Biochemist: A tryptophan on one of the target's helices sits amid the nanobody's contacts. What are we looking at?

The target is a DUF5678 domain-containing protein from the TACK group, possibly just one domain of it: MSAVRDLLEYRRARLWFINNKERIRGSFSGKYVAILGERVIDNDSDKFLLIQRLWSRGIFPGPVLIERVD

The starting nanobody, numbered sequentially rather than by an antibody scheme, is: QVQLQESGGGLVQAGGSLRLSCAASGRTDSIDMYGWFRQAPGKEREFVATISVEKGSTYYTDSVKGRFTISRDNAKNTVYLQMNSLKPDDTAVYYCAALVLGSSDGDEPDQKEYWGQGTQVTVSS

Structural biologist: That is the target's W55, on a helix with F48, I51 and Q52. The site also includes F60 and P61 in a loop, and the helical residues L7, Y10 and R14. Every structure and change in binding here is computed, not measured. Each variant is compared with the template, the best design so far.

Biochemist: Take D105V in the binder's CDR3, where the aspartate's backbone hydrogen-bonds to the target's R14.

Structural biologist: Computed binding stays about level, so the template stands. Valine only grazes R14, suggesting that neither the bond nor the charge matters much.

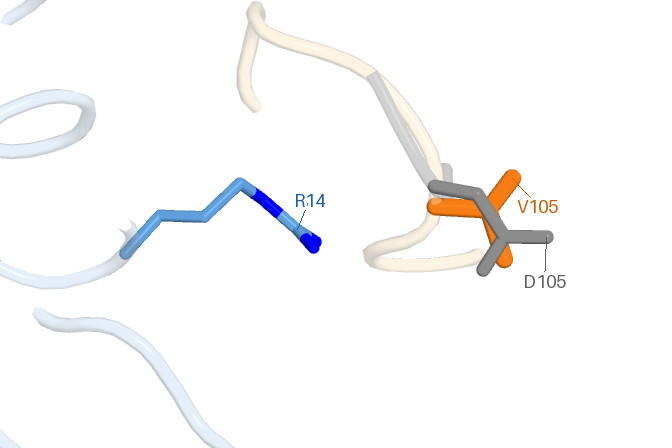
D105V beside the target's R14, with the old side chain gray, the new one orange and target residues blue. Here and below, any dashes link polar atoms that lie close in one sampled model; the text goes by what most predictions agree on, which may be fewer bonds.

Biochemist: What about S57L/A97W? S57 in CDR2 makes a backbone hydrogen bond to the target's Q52, and A97 in CDR3 lies against W55.

Structural biologist: The pair is expected to hurt badly, and yields no reliable model of the complex. Tryptophan may be too bulky for alanine's place, though leucine could share the blame.

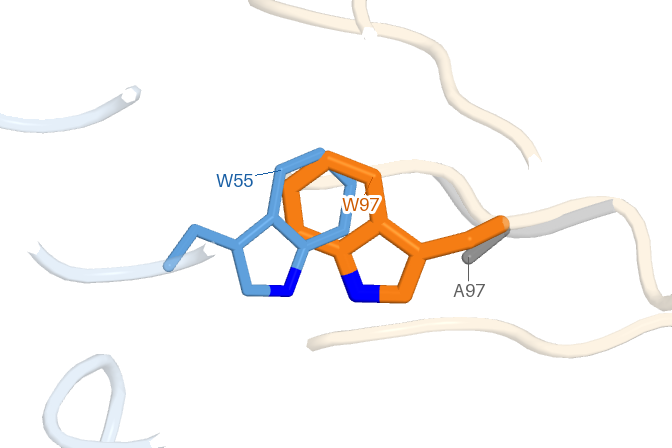
A97W laid onto the template's pose, with the target's W55.

Biochemist: E108P changes a CDR3 glutamate that rests on the target's L7.

Structural biologist: Computed binding goes up, and this becomes the template. Proline touches both L7 and Y10, although the binder's residues 104 to 106 lose their backbone hydrogen bonds to R14. Its nonpolar ring probably suits that greasy patch and may stiffen the loop.

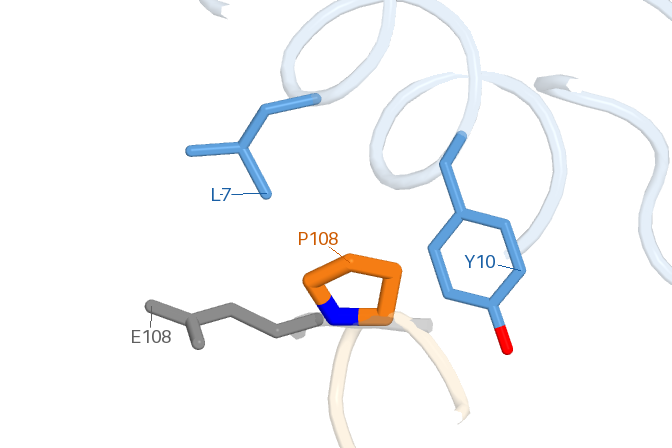
E108P with the target's L7 and Y10.

Biochemist: And D107L/P109K, on either side? Both touch the target's Y10, and D107 forms a salt bridge with its R11.

Structural biologist: Little change is predicted, so neither is kept. Leucine stays on Y10, lysine finds no lasting partner, and P108 leaves L7. New contacts, from the binder's D105 backbone to Y10 and its Y59 to Q52, may compensate.

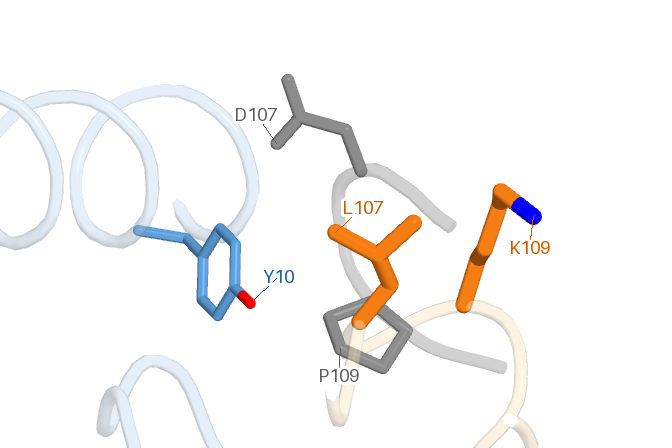
D107L/P109K with the target's Y10, the old binder laid onto the new pose.

Biochemist: G106A adds a methyl group where CDR3 skims the target's Y10 and R14.

Structural biologist: Computed binding hardly moves, and glycine stays. Alanine only brushes Y10, so the methyl seems to have little to grip.

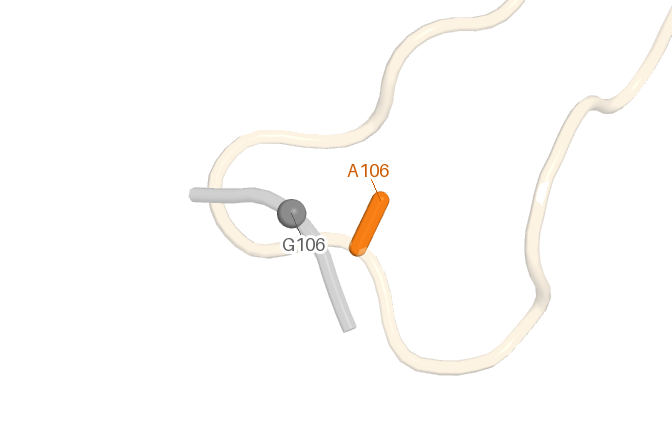
Close-up of G106A, with no target residue near enough to be drawn.

Biochemist: How does G35Y/I51H fare? The binder's G35 in CDR1 is just within reach of W55, and its own I51 in CDR2 grazes the target's Q52.

Structural biologist: It is predicted to impair binding severely, with no trustworthy placement of the binder. Tyrosine might crowd W55, or histidine might disturb the nanobody's core; this variant cannot separate them.

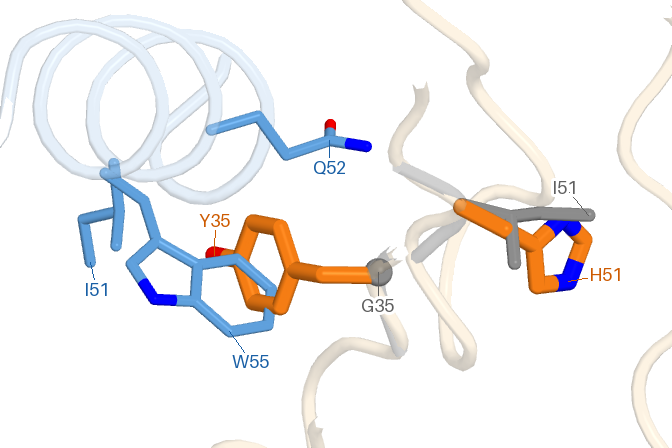
G35Y/I51H laid onto the template's pose, with the target's I51, Q52 and W55.

Biochemist: Y34W enlarges a CDR1 ring that has only slight contact with W55.

Structural biologist: It is expected to make little difference and isn't adopted. Tryptophan remains marginal to W55, and the binder's D32 slips off the target's F48. The extra surface apparently goes unused.

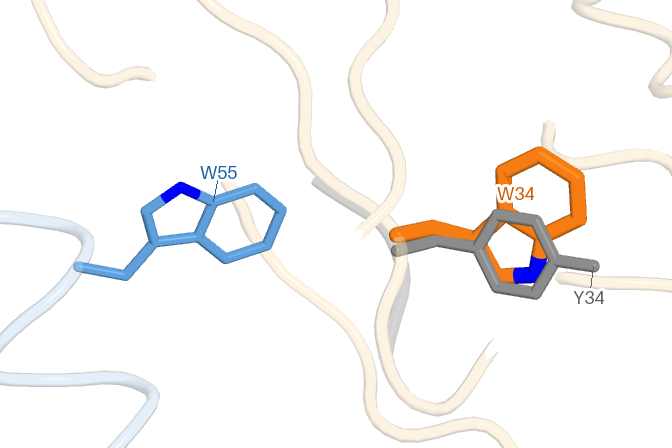
Y34W with the target's W55.

Biochemist: What happens with E54F/L99W? E54 in CDR2 brushes the target's F48, while L99 in CDR3 nestles against W55, F60 and P61.

Structural biologist: Computed binding drops steeply, and the arrangement of the complex becomes uncertain. Tryptophan could overfill the space leucine occupies, but phenylalanine's part is unknown.

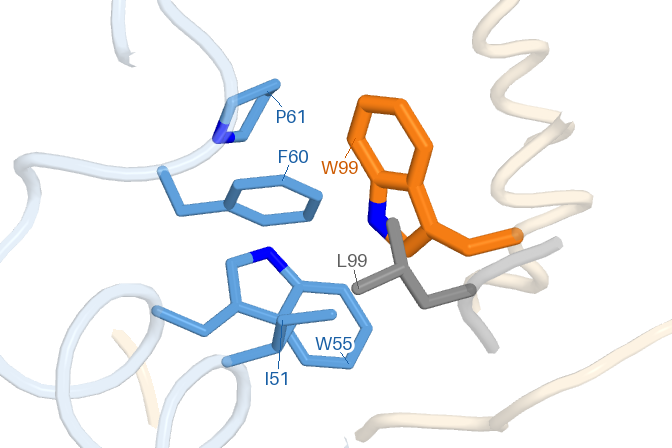
L99W with the target's I51, W55, F60 and P61.

Biochemist: Y59W alters the CDR2 tyrosine lying across the target's R53 and S56.

Structural biologist: The prediction is essentially unchanged, as is the template. Tryptophan keeps R53 and hydrogen-bonds to S56, while the binder's G106 regains its backbone bond to R14. Either large, partly polar ring seems acceptable here.

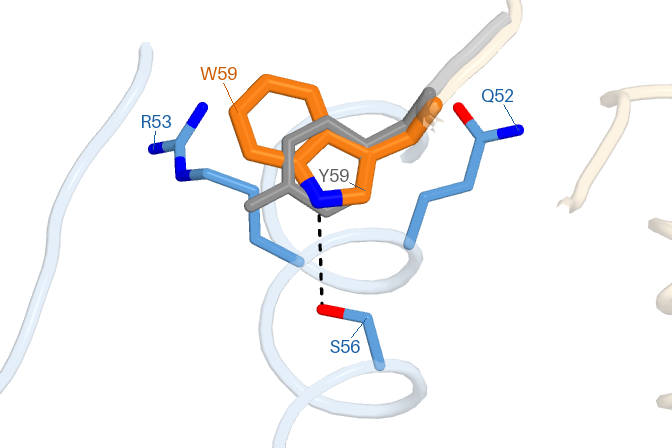
Y59W with the target's Q52, R53 and S56.

Biochemist: G35R/Y59F combines two of those positions, the glycine near W55 and the tyrosine on R53 and S56.

Structural biologist: A large loss of binding is predicted, and no dependable pose emerges. I suspect the long, charged arginine more than the missing hydroxyl, but neither is isolated.

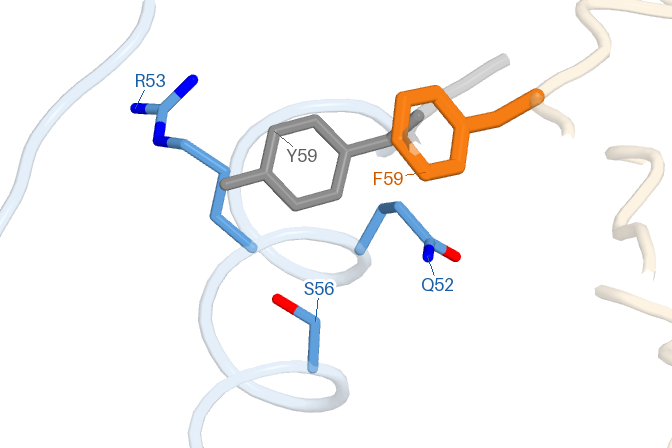
Y59F with the target's Q52, R53 and S56.

Biochemist: Then G35T alone, at the same glycine beside W55?

Structural biologist: That is expected to hurt greatly. Threonine meets W55, as does the binder's E113, and Q111 settles on P61, but the binder's T50 loses W55. With tyrosine and arginine also appearing in poor variants, I infer that position 35 has little room for a side chain.

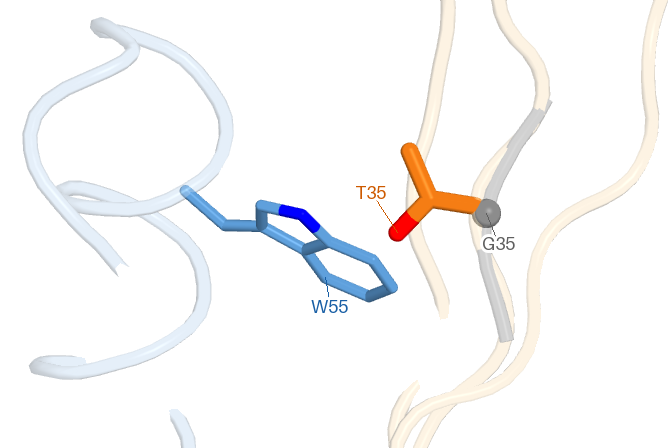
G35T with the target's W55.

Biochemist: L101G removes a CDR3 side chain touching the target's F48, I51 and F60.

Structural biologist: Computed binding goes down. Glycine holds no consistent contact, presumably leaving uncovered the hydrophobic surface that leucine buries.

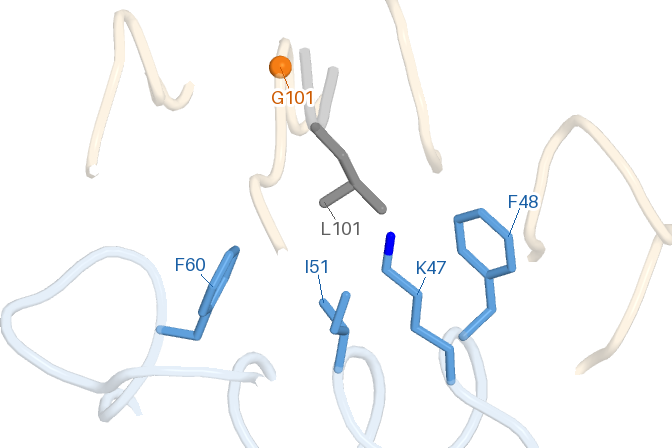
L101G with the target's K47, F48, I51 and F60.

Biochemist: Consider M33L/D105V. M33 in CDR1 contacts the target's F48, I51, Q52 and W55; D105 now has no stable partner.

Structural biologist: Together they are predicted to improve binding, and both enter the template. Leucine keeps methionine's partners, and valine merely skims R14. The less flexible leucine may fit this hydrophobic surface better. D105V alone looks neutral, but in a different background, so the credit remains uncertain.

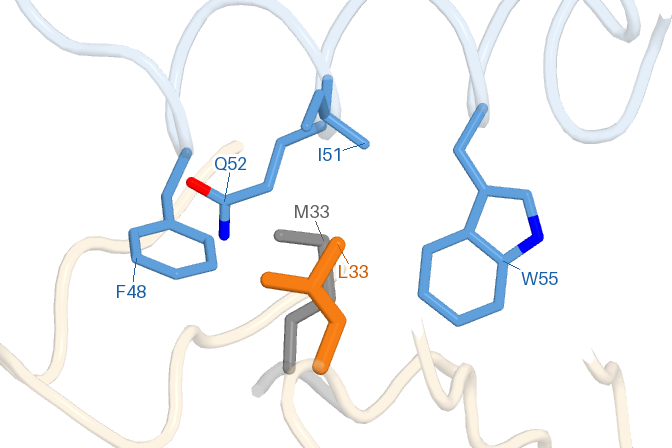
M33L with the target's F48, I51, Q52 and W55.

Biochemist: What of G106S/Q111I in CDR3? The glycine is at the fringe of Y10 and R14, and the glutamine leans on the target's F60 and P61.

Structural biologist: The pair is expected to help, and both are carried forward. Serine makes no persistent contact, while isoleucine retains F60 and P61. A hydrocarbon side chain plausibly suits those nonpolar rings better than an amide, although serine could contribute through loop shape.

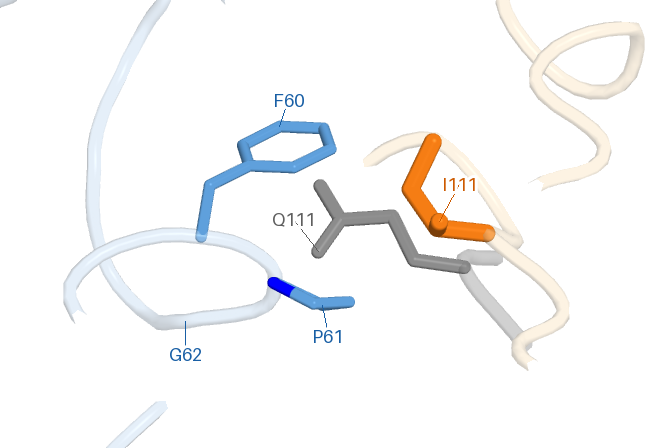
Q111I with the target's F60, P61 and G62.

Biochemist: S52I/K55R is in CDR2. The binder's S52 lightly touches the target's F48 and Q52, and its K55 just reaches D46.

Structural biologist: Computed binding falls sharply. Isoleucine contacts F48, L49 and Q52, and arginine lies on F48 and forms a salt bridge with D46. Yet the binder's L33 loses the target's F48 and I51. Perhaps the added bulk displaces central packing that is worth more than the gains.

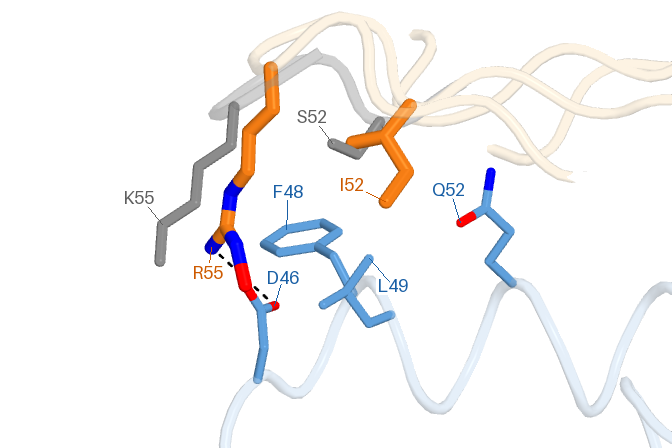
S52I/K55R with the target's D46, F48, L49 and Q52.

Biochemist: And A97K/L99G? Both CDR3 residues touch W55, with the leucine also covering F60 and P61.

Structural biologist: They are predicted to impair binding heavily. Lysine reaches W55, but glycine scarcely does and abandons F60 and P61. Burying a charge and stripping away hydrophobic cover could each be costly.

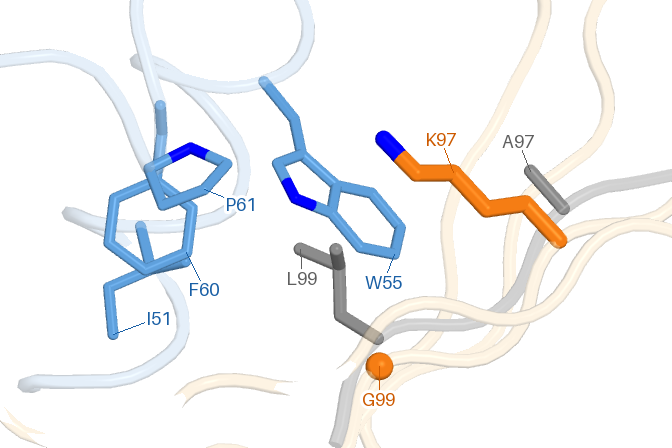
A97K/L99G with the target's I51, W55, F60 and P61.

Biochemist: A97I by itself changes that alanine against W55.

Structural biologist: It is expected to hurt. Isoleucine still touches W55, but the binder's L99 loses F60 and P61, and its E113 loses a hydrogen bond to W55. The binder's S57 gains L49, evidently without making up for that. Tight space at 97 would also fit the tryptophan and lysine variants.

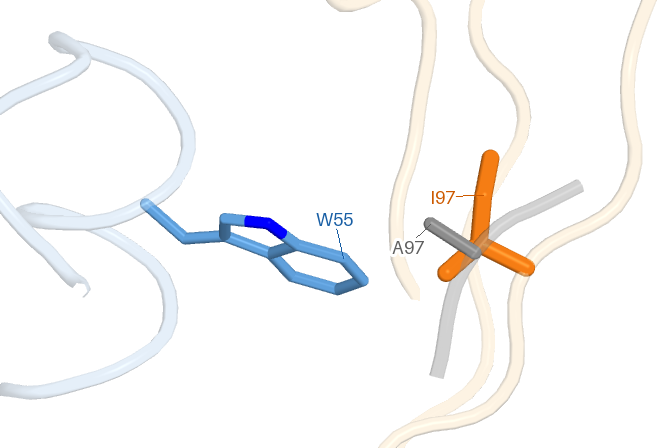
A97I with the target's W55.

Biochemist: How about T50I/Y59K in CDR2? T50 sits against the target's Q52 and W55, and Y59 against R53 and S56.

Structural biologist: Computed binding declines. Isoleucine keeps threonine's partners and adds S56, and lysine keeps tyrosine's, but the binder's L33 parts from F48. Lysine beside R53 may bring charge repulsion, or isoleucine may shift the fit.

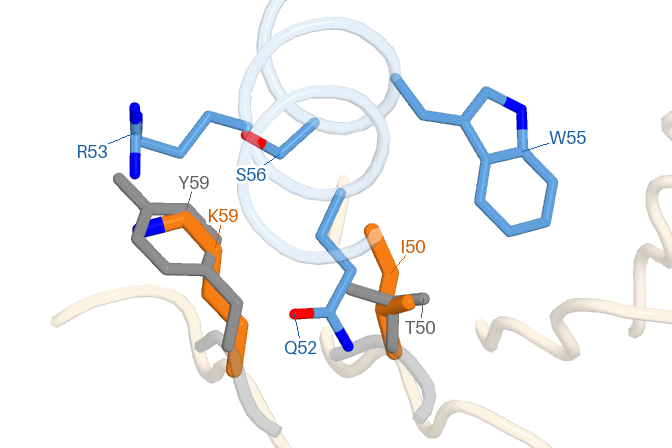
T50I/Y59K with the target's Q52, R53, W55 and S56.

Biochemist: Y59F/P108S changes the tyrosine on R53 and S56, and the proline on L7 and Y10.

Structural biologist: This is predicted to impair binding. Phenylalanine shifts to the target's L49, Q52 and R53, while serine only brushes Y10. The binder's D107 also loses Y10, and its I111 loses P61. Removing proline may loosen CDR3, though phenylalanine's share is unresolved.

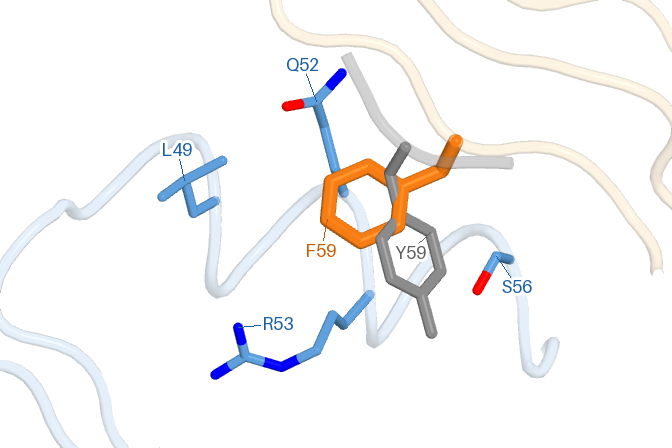
Y59F with the target's L49, Q52, R53 and S56.

Biochemist: Which design comes out best?

Structural biologist: The template carrying M33L/D105V/G106S/E108P/Q111I. It has a confidently modelled interface and far better predicted binding than the start. Its sequence is: QVQLQESGGGLVQAGGSLRLSCAASGRTDSIDLYGWFRQAPGKEREFVATISVEKGSTYYTDSVKGRFTISRDNAKNTVYLQMNSLKPDDTAVYYCAALVLGSSVSDPPDIKEYWGQGTQVTVSS

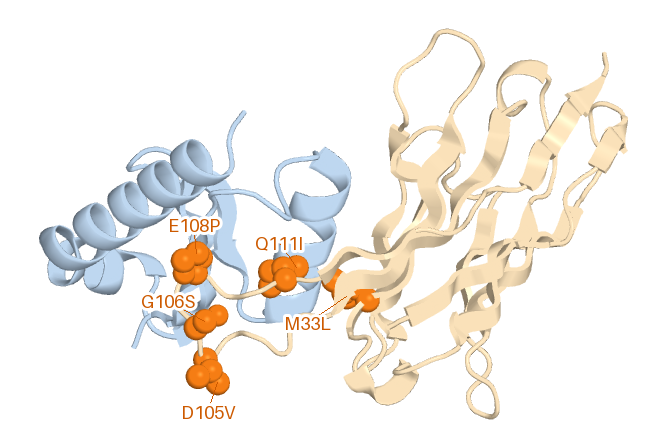
The final complex, target pale blue and binder pale orange, with side chains that differ from the start as orange spheres.

Biochemist: So what does this target want from a binder?

Structural biologist: The predictions favor close-fitting nonpolar cover over its F48, I51, W55, F60 and P61. In the binder, that means leucines at 33, 99 and 101 and isoleucine at 111, with framework F37 against W55. They favor small residues beside W55, glycine at 35 and alanine at 97, and proline at 108 over the target's L7 and Y10. At 59, tyrosine or tryptophan serves along R53 and S56.

Polar contacts complete the modelled interface, with the binder's S57 backbone bonding to Q52, E113 to W55, and D107 to Y10 and R14, though D107 looks replaceable. Positions 105 and 106 appear tolerant. The predictions argue against enlarging 35 or 97, cutting the central leucines back to glycine, or adding peripheral contacts at the expense of the hydrophobic center.